# An antibody Fv against NsrR

The target was the HTH-type transcriptional repressor NsrR from a Flavobacteriales bacterium.

Target sequence: MFSKACEYGIRAAMCLASFGRTDRRMSIREVAERTGSPEAFTAKVLRKLVEGGVVVSQRGPHGGFLISPEQARKIRISHIVDLIDGDSVYKGCGLGLDTCDARKPCPLHDQFAKVRADLRSMLEGTTLHDVVNGVPLDRIILKR

Starting Fv: VH: QVQLQESGPGLVAPSQSLSITCTVSGFSLSYNYMNWVRQPPGKGLEWLGMIKPKGSTYYNSALKSRLSISKDNSKSQVFLKMNSLHTDDTARYYCARLNALQEEYWGQGTTLTVSS VL: DIVLTQSPASLSASVGETVTITCRASGNVNKLLAWYQQKQGKSPQLLVYSASSLADGVPSRFSGSGSGTQYSLKINSLQPEDFGSYYCQHRHSTPWTFGGGTKLEIK

All structures and outcomes here were computed, so each verdict reflects a predicted interface rather than a measured affinity.

## The heavy chain at target D82 to D87

With heavy Y33I (numbered sequentially along each chain), the Fv was predicted to bind far more loosely than the starting template. In CDR-H1, the tyrosine had lain against target D82 and hydrogen-bonded to it. Isoleucine has neither the hydroxyl nor the reach to make that bond. This was a plausible cause, although the mutant could not be placed reliably on the target. The tyrosine stayed.

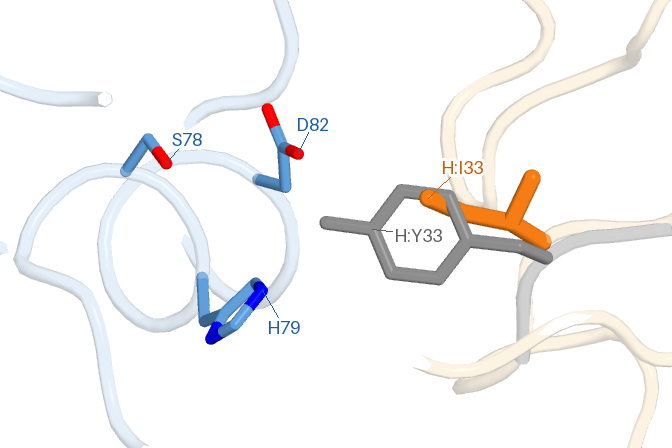
Heavy Y33I is laid onto the earlier pose beside target S78, H79 and D82, with the old side chain gray, the new one orange and target residues blue. Throughout, dashed lines are the polar contacts of just the one model drawn; some don't hold up in repeat predictions, and the text doesn't count them.

When heavy K54I was introduced, the prediction was much looser binding. This CDR-H2 lysine had rested against target D85 and G86, despite the like charge of target K48 nearby. The mutant gave no trustworthy structure to inspect, but the lysine's fit to an otherwise acidic stretch may have outweighed that repulsion. The template was unchanged.

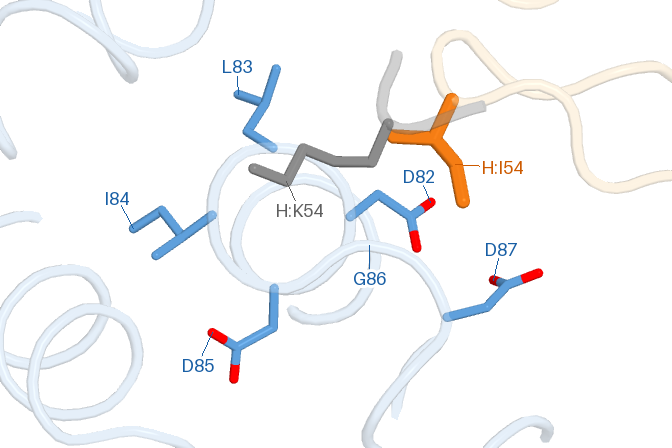
Heavy K54I is shown with the target stretch from D82 to D87.

## CDR-L3 and the edge of CDR-H1

Next came light S93N, which improved predicted binding. The CDR-L3 serine had made no lasting contact, whereas asparagine just reached target E124. A longer polar side chain may have suited this charged part of the target helix, though so faint a contact explained little by itself. This mutant became the template.

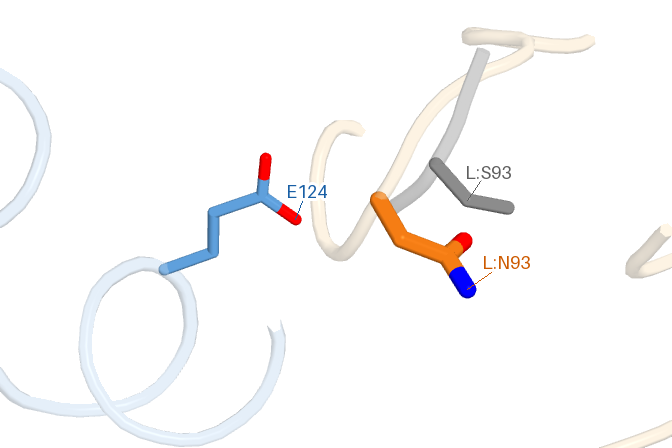
Light S93N is shown with target E124.

With heavy S30K and light P95L together, the Fv was predicted to bind more tightly. Neither position, in CDR-H1 and CDR-L3 respectively, touched the target consistently before or after, but contacts shifted elsewhere. Heavy Y33 gained a hydrogen bond to target H79, heavy K54 gained one to the backbone of target I84, and heavy Y31 exchanged target K48 for G52. Heavy L101 and Q102 let go of target H79 and G53, respectively.

The benefit was presumably indirect, perhaps through loop shape, and could not be assigned to either edit alone. Both were carried forward.

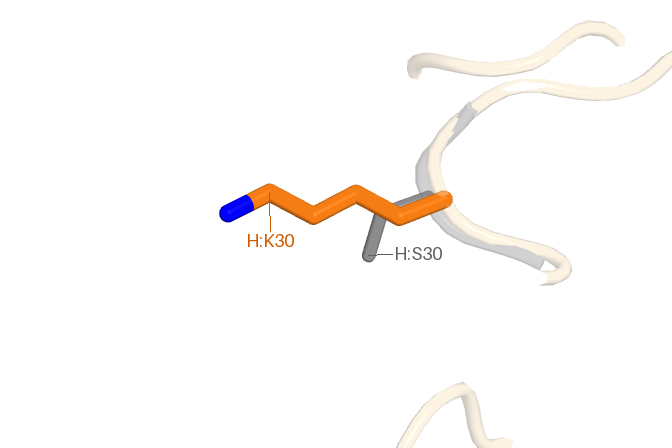
Heavy S30K is shown, with no target residue near enough to be drawn.

## The light chain at target R120, K74 and R76

When light H92G was introduced, predicted binding held steady. The CDR-L3 histidine had grazed target R120 and E124, and glycine kept only the brush with E124. Heavy Y31 returned from target G52 to K48, heavy Y33 lost its hydrogen bond to target H79, and light D56 lost a salt bridge to target K74. Neither the histidine nor those bonds appeared essential. The edit was not adopted.

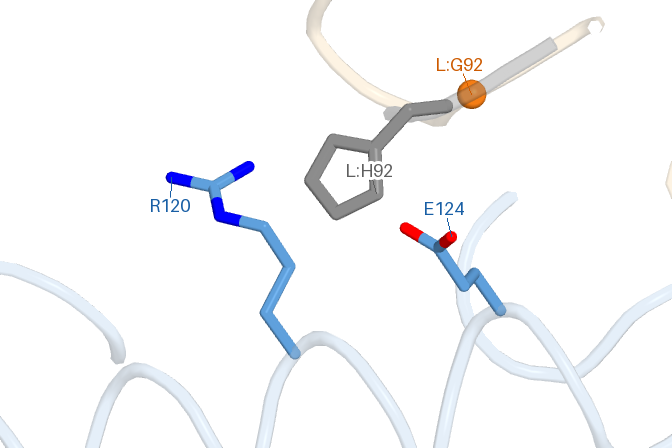
Light H92G is shown with target R120 and E124.

The next mutant paired light Y49H with light S50G, which left modelled binding about where it was. Framework residue light Y49 had leaned on target K74, and light S50 in CDR-L2 had hydrogen-bonded to target R76. Their replacements only skimmed the same partners. Target K74 also lost its packing with heavy L101 and its backbone hydrogen bond with heavy Q102, while the bond from heavy Y33 to target H79 disappeared. The contacts did not explain why these losses cost so little. Neither edit was kept.

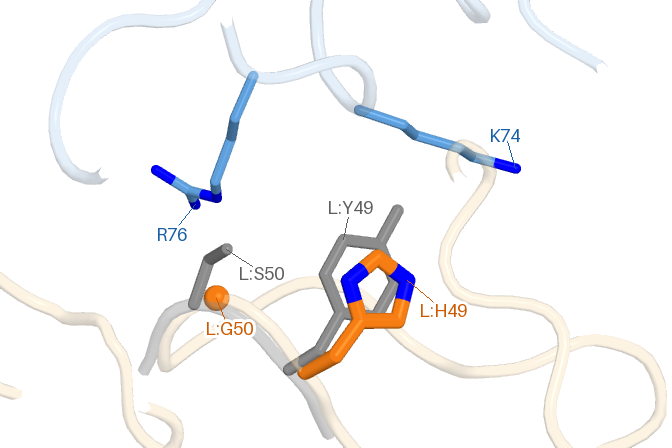
Light Y49H and S50G are shown with target K74 and R76.

## The heavy loops around target H79

With heavy Y33S and heavy N99L, the Fv was expected to bind more loosely. In the template, heavy Y33 had packed against target H79 and D82 and hydrogen-bonded to both, whereas serine held no stable contact. Heavy position 99 in CDR-H3 merely brushed target H79 with either side chain. Among other shifts, heavy A100 came away from target H79 and heavy K54 from target L83. Given the result for heavy Y33I, removal of the tyrosine was the likelier cause, though this pair did not isolate it. Both edits were dropped.

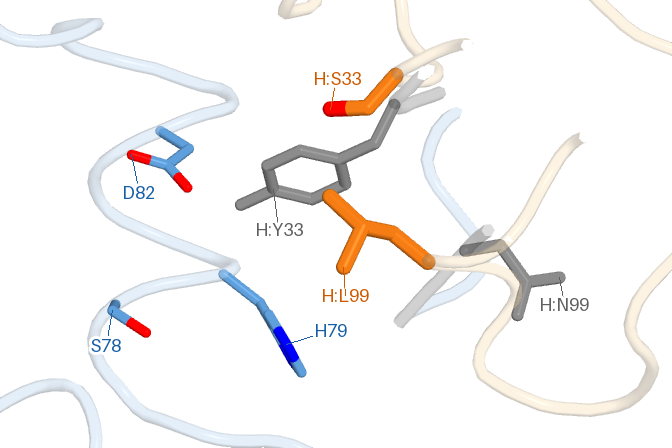
Heavy Y33S and N99L are shown with target S78, H79 and D82.

When heavy L101E was introduced, computed binding stayed about the same. The CDR-H3 leucine had sat against target Q71, K74 and I75. Glutamate kept the packing with K74 and I75, made a backbone hydrogen bond with Q71, and both touched and hydrogen-bonded to target H79. Elsewhere, heavy N32 gained a bond to the backbone of target E51, while heavy Y33 lost its bond to target H79 and heavy Y31 left target L83. The new polar contacts may only have repaid these losses and the cost of stripping water from a carboxylate. The template kept leucine.

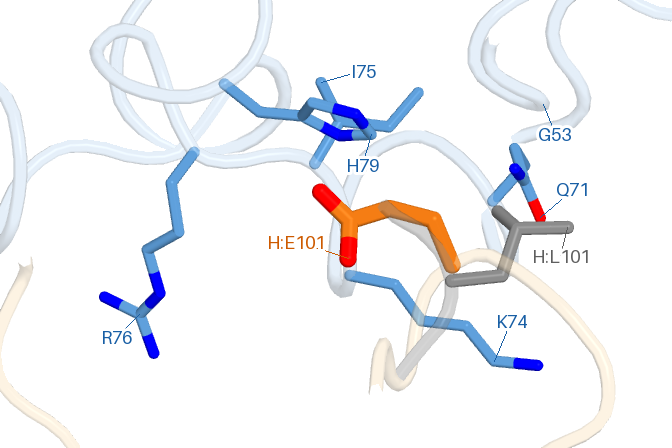
Heavy L101E is shown with target G53, Q71, K74, I75, R76 and H79.

Then came heavy A100E, which made little difference to predicted binding. The CDR-H3 alanine had nestled against target H79, while glutamate made only glancing contact with target K74 and H79. Heavy Y33 lost its hold on H79, but heavy L101 settled against that histidine and target G53, possibly compensating. The template kept alanine.

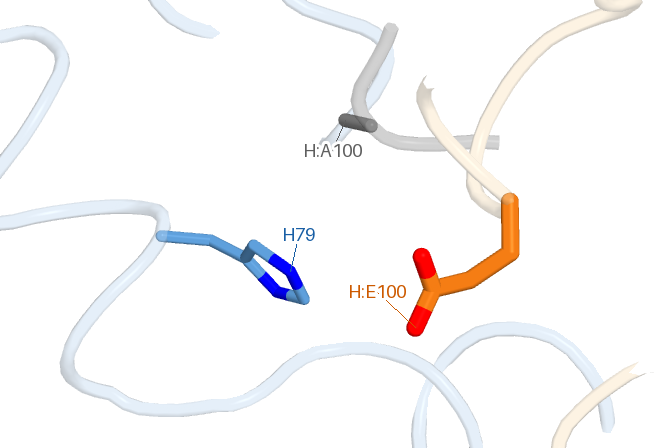
Heavy A100E is shown with target H79, with the old binder laid onto the new pose.

With heavy P53L, the Fv was predicted to bind more tightly. The CDR-H2 proline had touched target L83, and leucine spanned both L83 and H79, a helical turn apart. Light H92 also closed against target R120. In exchange, heavy K52 stopped packing against target D82, though their salt bridge remained, and heavy K54 lost its contact with target L83 and its bond to the backbone of target I84. The longer hydrophobic side chain probably covered this face of the helix more fully. The edit joined the template.

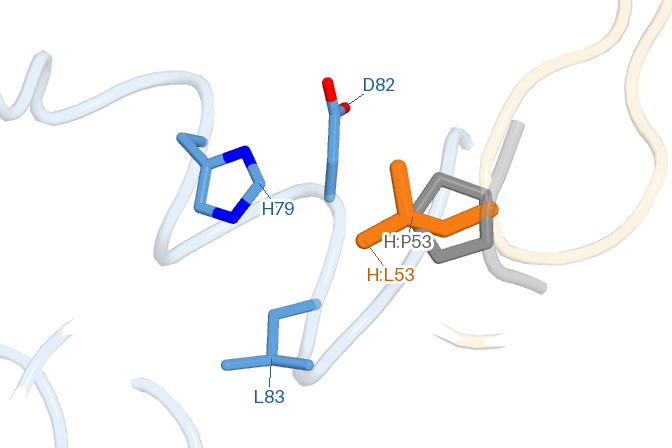
Heavy P53L is shown with target H79, D82 and L83.

## CDR-H3 and its neighbouring loops

When heavy L101D and light L32H were introduced together, the prediction was far looser binding. Heavy L101 had lain along target Q71, K74 and I75, and light L32 in CDR-L1 against target E124. No dependable arrangement of the mutant complex emerged. Glutamate had been tolerated at heavy 101 in the previous template, so negative charge alone seemed a poor explanation. Aspartate may have been too short to preserve the packing, or the histidine may have disturbed the light chain's fit. Neither edit was retained.

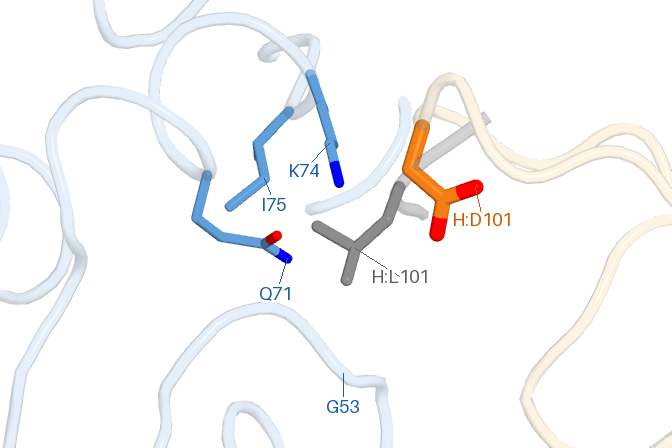
Heavy L101D is shown with target G53, Q71, K74 and I75.

Another mutant combined heavy L53D with heavy Q102N, which greatly worsened modelled binding. The leucine had covered target H79 and L83, and the glutamine had hydrogen-bonded to the backbone of target K74. The mutant's placement was too uncertain to reveal new contacts. Aspartate would have put a charge beside hydrophobic target L83 and acidic D82, while the shorter asparagine might have missed the backbone. Either could have been responsible, and the template stood.

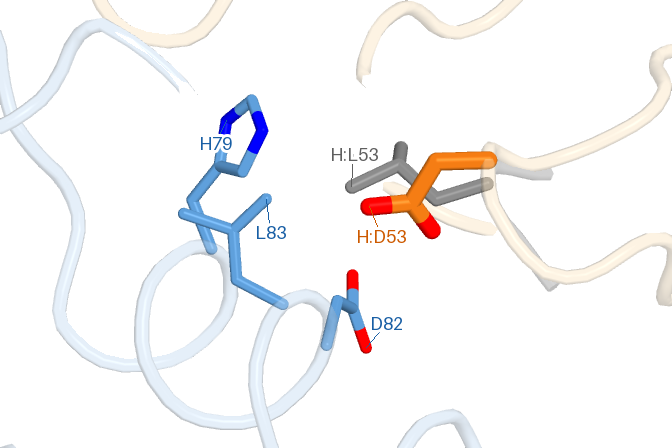
Heavy L53D is shown with target H79, D82 and L83.

With heavy A100G and light D56L, the Fv was predicted to bind far more loosely. Glycine gave up alanine's packing against target H79 and only grazed target K74. Light position 56 in CDR-L2 had no persistent contact in either this template or the mutant. Heavy Y33 lost its bond to target H79, heavy L101 left target Q71, and heavy Q102 lost its bond to the target K74 backbone, although light N93 gained a backbone hydrogen bond with target E124.

Similar losses had been tolerated earlier, so the contacts did not account for so large a fall. Glycine may have made CDR-H3 too flexible, but an effect of the light-chain edit could not be excluded. Both were discarded.

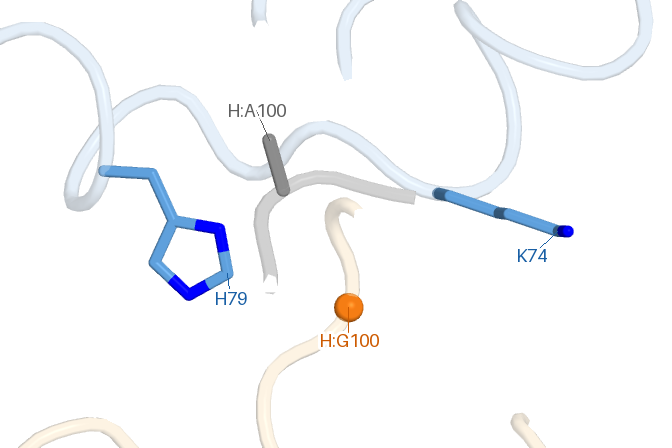
Heavy A100G is shown with target K74 and H79, with the old binder laid onto the new pose.

When heavy A100W was introduced, predicted binding loosened. Tryptophan kept alanine's contact with target H79 and extended to target G52 and V54. However, H79 lost its hydrogen bond with heavy Y33 and its packing with heavy L53. The rigid ring system may have crowded these neighbours in a way that flexible glutamate could avoid. Alanine was retained.

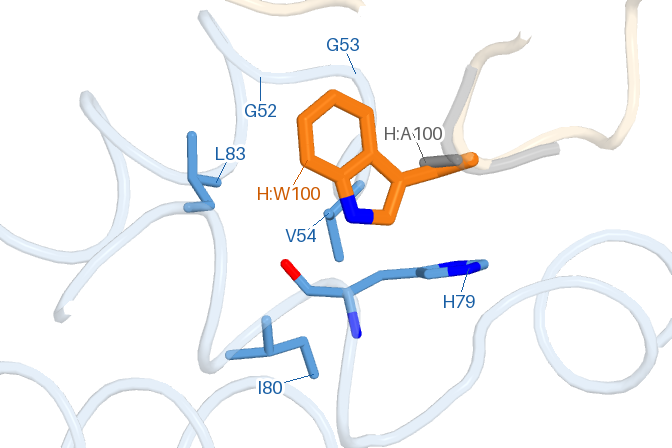
Heavy A100W is shown with target G52, G53, V54, H79, I80 and L83.

## The interface as a whole

The best design carried heavy S30K and P53L with light S93N and P95L. It was predicted to bind far better than the starting Fv, through a confidently modelled interface.

Final Fv: VH: QVQLQESGPGLVAPSQSLSITCTVSGFSLKYNYMNWVRQPPGKGLEWLGMIKLKGSTYYNSALKSRLSISKDNSKSQVFLKMNSLHTDDTARYYCARLNALQEEYWGQGTTLTVSS VL: DIVLTQSPASLSASVGETVTITCRASGNVNKLLAWYQQKQGKSPQLLVYSASSLADGVPSRFSGSGSGTQYSLKINSLQPEDFGSYYCQHRHNTLWTFGGGTKLEIK

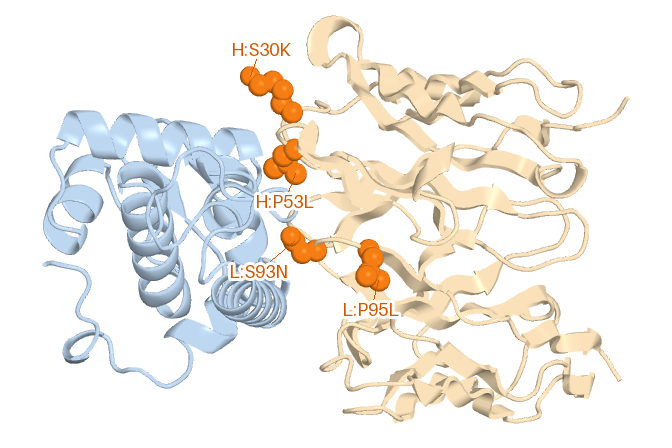
The whole final complex is shown with the target pale blue, the binder pale orange and the side chains that differ from the start as orange spheres.

The predictions favored a binder centred on the target stretch from H79 to D87. They preferred tyrosine at heavy 33 to meet target D82, leucine at heavy 53 to cover target H79 and L83, and lysine at heavy 54 beside target D85 and G86. Heavy K52 formed salt bridges with target D82 and D87, and heavy S56 and Y58 hydrogen-bonded to D87, although these positions were never varied.

On the light chain, the predictions favored asparagine at 93, which in the final model hydrogen-bonded to target D82 and R120. Light 49, 50 and 92 tolerated smaller side chains, and light P95L was supported only as a pair with heavy S30K. In CDR-H3, alanine sufficed at heavy 100, and heavy 101 accepted either leucine or glutamate against target K74 and I75.

The predictions argued against isoleucine at heavy 33 or 54 and a bulky ring at heavy 100. Serine at heavy 33, aspartate at heavy 53 or 101 and glycine at heavy 100 were also suspect, though each was tried only alongside another edit.